Student: The target is an AP complex mu/sigma subunit domain-containing protein from Pentapetalae.

Its sequence: MLQCIFLLADNGAVILEKQLTGHRVDRSICDWFWDHVISQGDSFKSMPVIASPTHYIFQIVRAGITFLACTQVEMPPLMGIEFLCRVADILADYLGELNEDLIKDNFVIVYEVFHVLCQALFQLLFFSNLF

The starting antibody Fv: VH: EVQLVESGGGLVQPGGSLRLSCAASGFTFSDYDMNWVRQAPGKGLEWVSWISYEGSRIYYADSVKGRFTISRDNAKNSLSLQMNSLRDEDTAVYYCARTQYYDSFAAFDVWGQGTTVTVSS VL: DIQMTQSPSSVSASVGDRVTITCRASQGILNYLAWYQQKPGKAPKFLIYAESNLHSGVPSRFSGSGSGTDFTLTISSLQPEDFATYYCLQLYSNPYTFGGGTKVEIK

Backbone model:
């Protein structure tokens, strides 16, 4: 189950966050991720799944916005990446384009998109484990 | 009854040290992130420091970095602030405050009564 | 660091008056804003989280509004117990920062 979602600007600053469980993930994971990506060079920029000391991090980049999703539970990597791609696609369609100002100006809708898609992902993972 | 009670304030000379304590009761202390906030006489509120519920993540205001150390003891339900190299501008009432989360938002929902630190030459 | 500019610094008002206090952030903070009331010699009292949500037990005459950079606290009909200093607090990013305060005084 995903614990949180972060959207980062092109300088690594947190645009917004959504905590999805009762156990909060601190923004320091975004600083670790950004330092890790920058200091490790281009080879880590293409890695869709990154293991931090505390969490697995799924990441994609769309229109200069970095989408991070964090979990402590192993899940199929393609499900995590597909989730982020769906989030990005829906936000781009709703907002008309994807940039920091539009995301901030429409944050209530962004949070609703996260909530709806996380509920759908949770149900899919639950049924997959039963079957 | 949810309570926070600060202690350890007093009069100290510049360059001196003090250790503040905050005793928590009426709630599961180890579930909550905690803060220190101060207020100089006749002035506004200033956030000083934050510590995560398990004690592993810590932030400081720039004005106190390197001089103050926040810590917690979850077994004793206590929060501490070790203040070293004290300056005149550190004179304030010091409050401990509990962070409550509402979805992704936060607030300082419970405060202690404060303890007074006076730094004078 | 995000600076919070609160205005006015003080206001004189009578019981029953509508009082509006403003708080401006130096950058967008979404709705990550809380409001606090403080009486002399007392700890701050929590009023509002996430810009407009009243804490349990806070009278309905208090309301918050705004988003992004500009926020207001409104007291629709001032009561004798509302004479205090009010602070906004941004909780969008570290360091957390308070506004300078607004003192509401009896006219």

All structures and binding outcomes here are computed predictions rather than measurements.

What happens with heavy Y53M, heavy R57L and light L30I, numbering each chain sequentially?

Tutor: Heavy Tyr53 has no stable contact, heavy Arg57 forms a salt bridge with target Asp26, and light Leu30 rests against target Leu16, Lys104 and Phe107. The mutant is predicted to bind more weakly than the parent, meaning the best design so far. It cannot be placed reliably on the target, though leucine's inability to form that bridge may contribute.

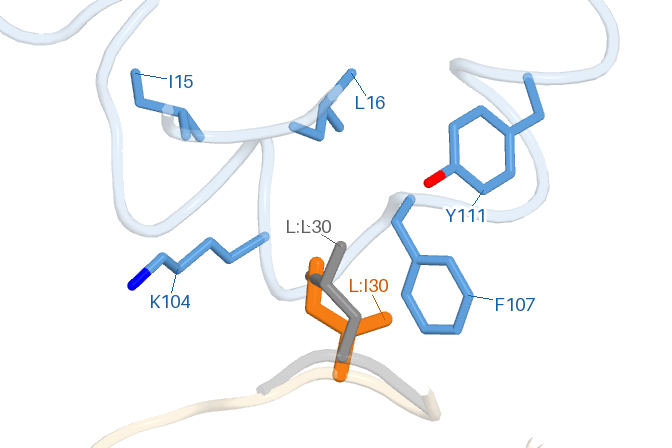
Light L30I is overlaid on the parent's pose near target Leu16, Lys104 and Phe107, with the old side chain gray, the new orange and target residues blue. These views use one predicted model apiece and draw its polar contacts as dashes; some don't hold up in repeat predictions, and the text doesn't count them.

Student: What about light L30R, N31S and N53D?

Tutor: Light Leu30 and Asn31 both lie against target Phe107, while light Asn53 makes no lasting contact. This combination is expected to be a weaker binder. Its pose is uncertain; a charged arginine may suit the largely nonpolar patch poorly, but the replacements cannot be separated.

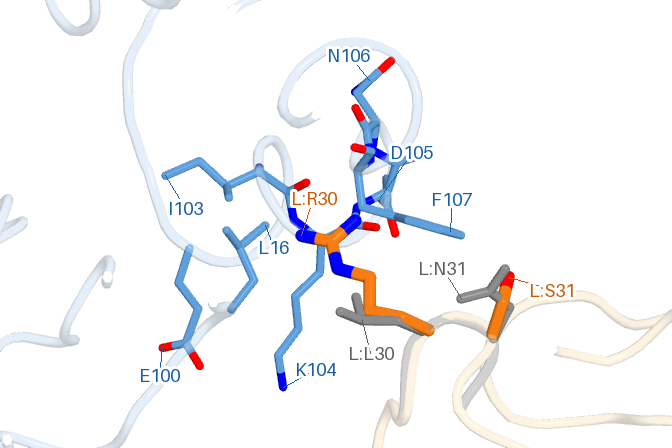
Light L30R and N31S are overlaid on the parent's pose near target Lys104 and Phe107.

Student: And heavy R57Y, Y59A and Y101T?

Tutor: Heavy Arg57 pairs with target Asp26, heavy Tyr59 grazes target Asp26 and Ser28, and heavy Tyr101 leans on target Arg24. Together the replacements are predicted to impair binding. No dependable pose emerges, but losing a charge pair and two contacting rings is a plausible cost.

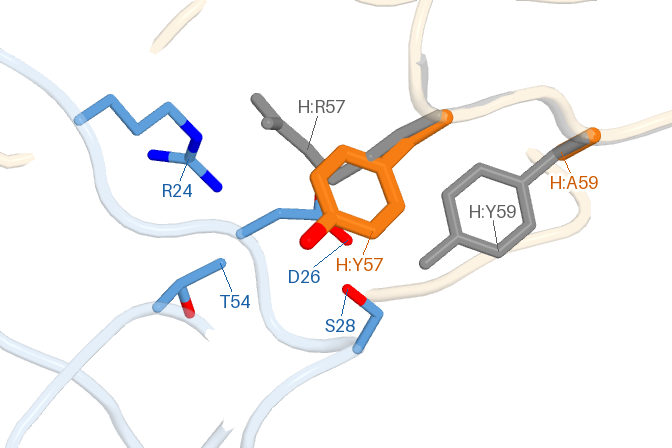
Heavy R57Y and Y59A are overlaid on the parent's pose near target Asp26 and Ser28.

Student: What does heavy S104D do alone?

Tutor: The serine hydrogen-bonds to the backbone of target Gln19. With aspartate, the antibody is predicted to bind more weakly. Its contacts are unresolved; perhaps this parent accommodates a negative charge poorly near target Glu17.

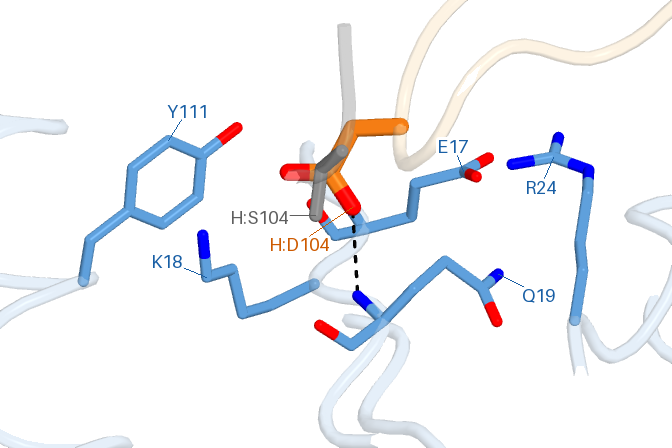
Heavy S104D is shown with target Glu17, Lys18 and Gln19.

Student: How about light Y32Q?

Tutor: This tyrosine hydrogen-bonds to target Tyr111. The mutant is expected to be a weaker binder. Glutamine can also form hydrogen bonds but lacks the ring's reach and rigidity, a tentative explanation without a trustworthy pose.

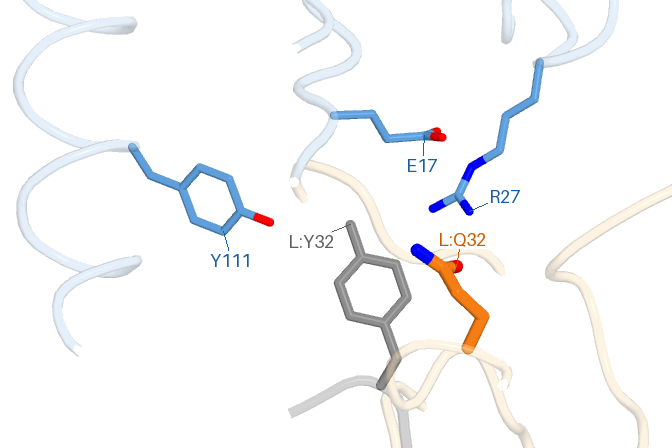
Light Y32Q is shown with target Glu17, Arg27 and Tyr111.

Student: Suppose heavy R57K and Y101R come with light L30Y?

Tutor: Heavy Arg57 and Tyr101 meet target Asp26 and Arg24 respectively, and light Leu30 sits in the patch around target Phe107. The set is predicted to impair binding, so the start remains the parent. The geometry is unclear, although the new arginine might repel target Arg24 and the tyrosine might crowd the patch.

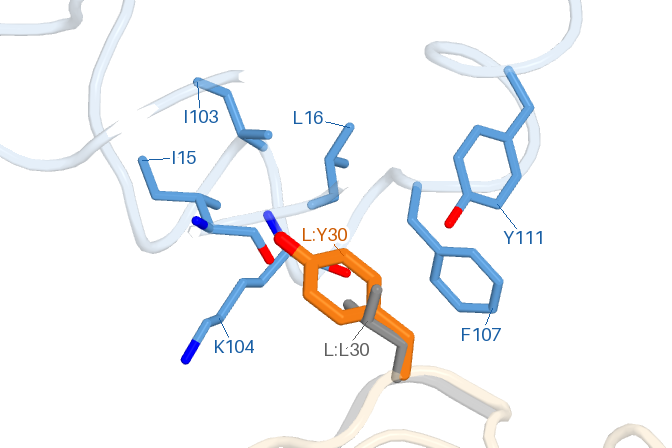
Light L30Y is overlaid on the parent's pose near target Leu16, Lys104 and Phe107.

Student: What about light N94R?

Tutor: Light Asn94, in CDR-L3, has no consistent partner on the target. The mutant is predicted to bind far more tightly and becomes the parent. Light Arg94 forms a salt bridge with target Asp26, probably because it supplies both the length and the charge that asparagine lacks. Heavy Arg57 gives up its own bridge to that residue, while heavy Tyr59 gains a hydrogen bond to target Asp31 and light Tyr92 settles against target Ile15.

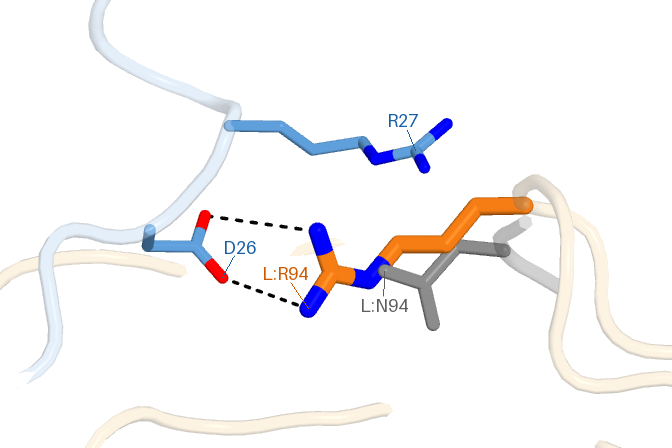
Light N94R is shown with target Asp26 and Arg27.

Student: And heavy S104A with light Y32F and R94F?

Tutor: Heavy Ser104 bonds to the target's Gln19 backbone, light Tyr32 to target Tyr111, and light Arg94 to target Asp26. A much weaker binder is expected. No reliable pose apportions the loss, but each replacement removes the polar group behind one of those interactions.

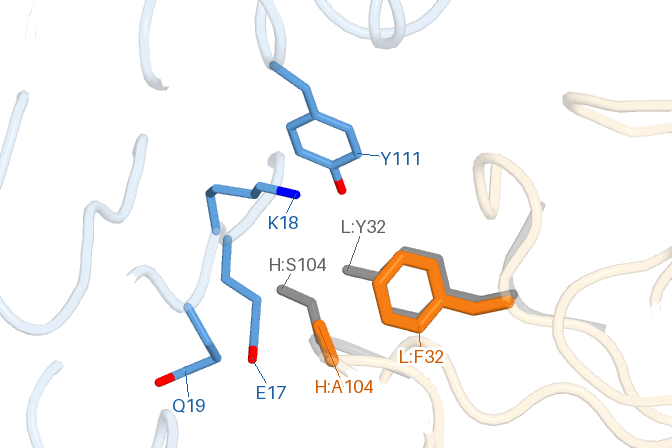
Heavy S104A and light Y32F are overlaid on the parent's pose near target Gln19 and Tyr111.

Student: How do heavy R57S and D103N fare with light Y92F?

Tutor: Heavy Arg57 now rests on target Ser28, and heavy Asp103 brushes target Gln19. Light Tyr92 hydrogen-bonds to the backbone of target Val14 and Ile15, touches target Ile15 and Lys104, and bonds through its own backbone to target Arg27. The mutant is predicted to bind more weakly.

Heavy Ser57 loses steady contact, and light Phe92 only meets target Ala13. Heavy Asn103 hydrogen-bonds to target Lys18 and touches target Tyr111, and heavy Asp33 gains a salt bridge with target Arg24. These gains may not offset the missing tyrosine hydroxyl, though its effect is not isolated.

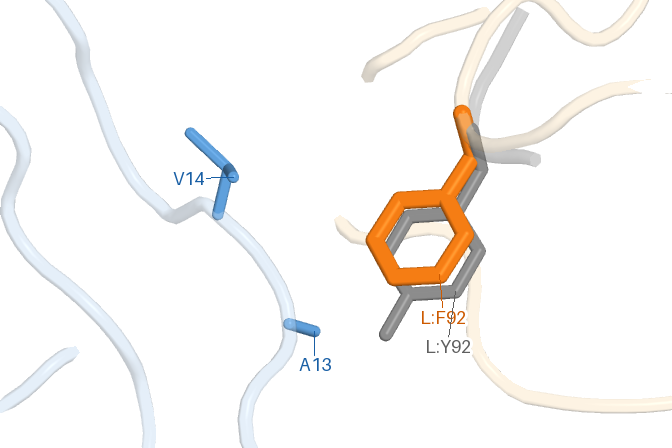
Light Y92F is shown near target Ala13 and Val14, with the parent overlaid on the mutant's pose.

Student: What does heavy S104D do in this parent?

Tutor: The serine still bonds to the backbone of target Gln19. Replacing it is predicted to impair binding greatly. Again there is no credible pose, so repulsion from target Glu17 remains a guess.

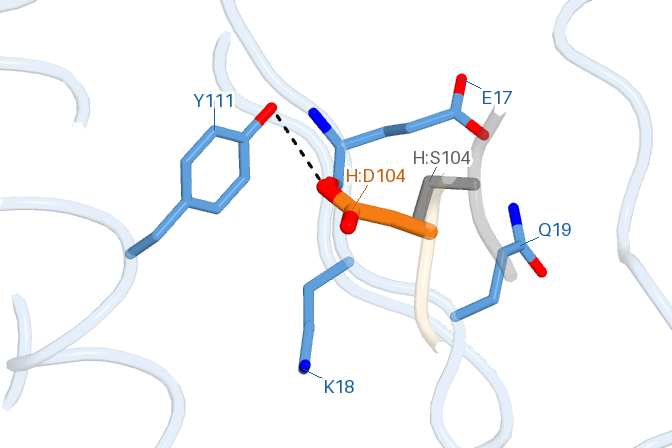
Heavy S104D is shown with target Glu17, Lys18, Gln19 and Tyr111.

Student: And heavy S104D together with light G28N and N31D?

Tutor: Besides that serine's bond, the backbone of light Gly28 hydrogen-bonds to target Lys104, and light Asn31 touches target Phe107. This mutant is expected to be a far weaker binder. Its placement is uncertain, but losing glycine could strain CDR-L1, and a carboxylate is a poor partner for a phenyl ring.

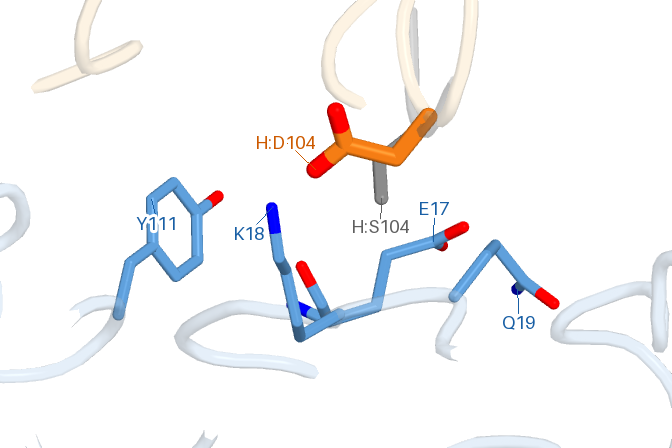
Heavy S104D is overlaid on the parent's pose near target Glu17, Lys18 and Gln19.

Student: What about heavy R57V?

Tutor: Heavy Arg57, in CDR-H2, lies against target Ser28. Valine is predicted to improve binding and is carried forward. It only skims target Asp26 and Ser28, so new contacts do not explain the gain. With light Arg94 already pairing with target Asp26, a second long, positive side chain may be unhelpful.

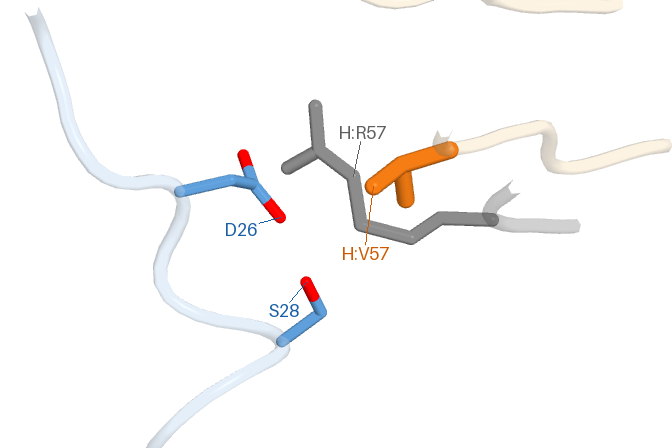
Heavy R57V is shown with target Asp26 and Ser28.

Student: How does heavy Y53F compare?

Tutor: In this parent, heavy Tyr53 hydrogen-bonds to the backbone of target Arg24. The mutant is predicted to bind about as tightly, and the parent stays. Phenylalanine makes no stable contact, suggesting that the bond contributes little.

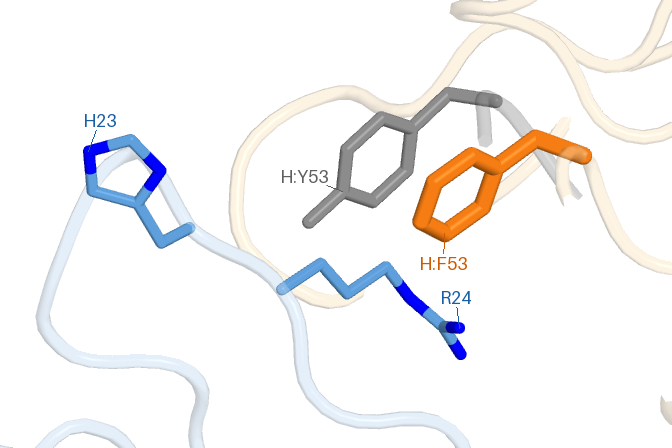
Heavy Y53F is shown with target His23 and Arg24.

Student: And heavy Y59K with light N31W and Y92D?

Tutor: Heavy Tyr59 rests on target Ser28 and light Asn31 on target Phe107, while the backbone of light Tyr92 bonds to target Arg27. The mutant is predicted to bind far more weakly. Light Trp31 reaches target Ile15 and Phe107, but heavy Lys59 merely grazes target Ser28, and light Asp92 hardly meets target Val14 and Arg27. Trading two tyrosines for charged residues may cost more than tryptophan adds.

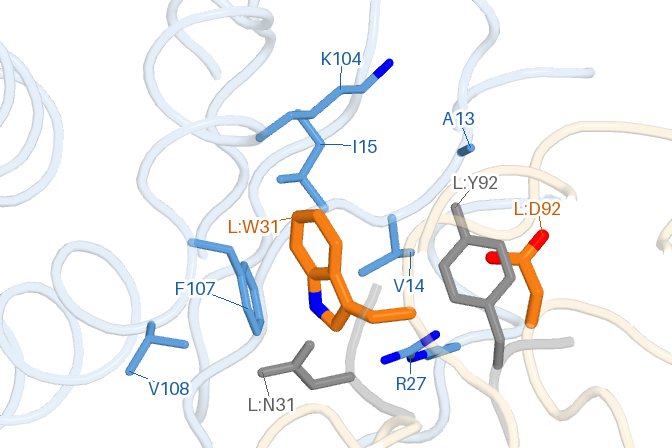
Light Y92D and N31W are shown with target Val14, Ile15, Arg27 and Phe107.

Student: What about heavy Y53V and S104D with light N31I?

Tutor: Heavy Tyr53 bonds to the target's Arg24 backbone, heavy Ser104 now lies against target Glu17, and light Asn31 touches target Phe107. This mutant is expected to be a much stronger binder, and all three replacements enter the parent.

Heavy Val53 has no steady partner, while light Ile31 covers target Phe107 and Val108, a good nonpolar match. Heavy Asp104 nestles among target Glu17, Lys18 and Tyr111, forming a salt bridge with that lysine and hydrogen bonds to that tyrosine and the target's Gln19 backbone. It sits close to the like charge of target Glu17, but a similar encounter between heavy Asp33 and target Asp26 disappears. Since S104D was unfavorable in earlier parents, its value probably depends on the surrounding sequence, and no single replacement can take the credit.

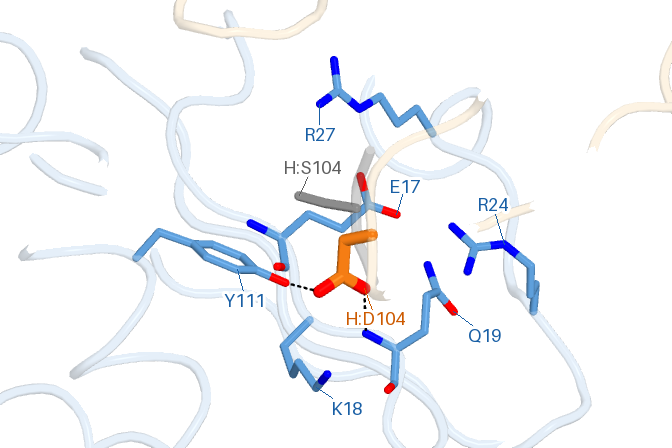
Heavy S104D is shown with target Glu17, Lys18, Gln19 and Tyr111.

Student: What happens with heavy Y101R, D103E and D104S?

Tutor: In CDR-H3, heavy Tyr101 leans on target Arg24, heavy Asp103 brushes target Lys18, Arg24, Tyr111 and His115, and heavy Asp104 holds the network just described. These replacements are predicted to impair binding severely. The pose is unresolved, but serine cannot keep the salt bridge, and arginine might repel target Arg24.

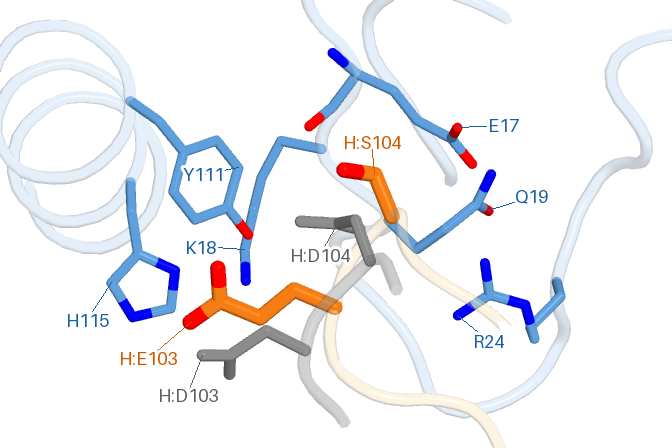
Heavy D104S and D103E are overlaid on the parent's pose near target Lys18, Tyr111 and His115.

Student: And light L30F?

Tutor: The leucine fits against target Ile15, Lys104 and Phe107. With phenylalanine, a far weaker binder is expected. The ring keeps target Phe107 but otherwise meets target Val108 and Tyr111. Heavy Phe105 and light Ile31 both lose their packing with target Phe107, as does heavy Asp104 with target Glu17. Heavy Val57, Tyr59 and Asp103 gain contacts with target Ser28, Asp31 and Lys18 respectively, apparently without compensating. The larger ring seems to displace its neighbors.

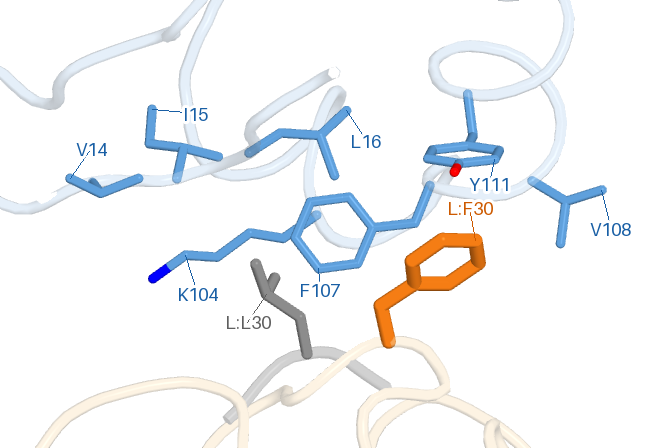
Light L30F is shown with target Ile15, Phe107, Val108 and Tyr111.

Student: Which design ranks best overall?

Tutor: The one carrying heavy Y53V, R57V and S104D with light N31I and N94R. It is predicted to bind far more tightly than the start, with a confidently modelled interface.

Its sequence: VH: EVQLVESGGGLVQPGGSLRLSCAASGFTFSDYDMNWVRQAPGKGLEWVSWISVEGSVIYYADSVKGRFTISRDNAKNSLSLQMNSLRDEDTAVYYCARTQYYDDFAAFDVWGQGTTVTVSS VL: DIQMTQSPSSVSASVGDRVTITCRASQGILIYLAWYQQKPGKAPKFLIYAESNLHSGVPSRFSGSGSGTDFTLTISSLQPEDFATYYCLQLYSRPYTFGGGTKVEIK

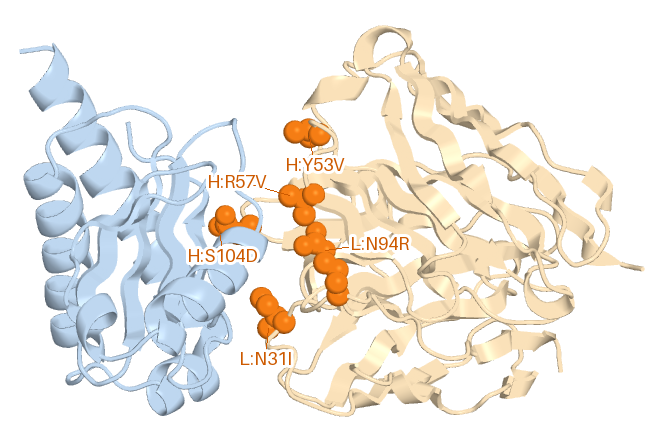
The final complex shows the target in pale blue and the binder in pale orange, with side chains that differ from the start as orange spheres.

Student: So what does this target want from a binder?

Tutor: The predictions favor two charge pairs: arginine at light 94 for target Asp26 and, in a suitable background, aspartate at heavy 104 for target Lys18. Around target Phe107 they favor fitted nonpolar side chains, namely light Leu30, light Ile31 and heavy Phe105. They also favor keeping heavy Tyr101 against target Arg24, light Tyr32 bonded to target Arg27 in the final pose, and light Tyr92 bonded to target Val14 and Arg27, though only light Tyr32 is replaced in isolation. Once light Arg94 is present, valine is preferred to arginine at heavy 57, and the hydroxyl at heavy 53 appears dispensable.

They argue against an aromatic ring at light 30, against stripping several polar contacts at once, and, less certainly, against arginine facing target Arg24. Aspartate at heavy 104 should not be assumed to transfer between designs, since it is favored here only alongside the other four replacements.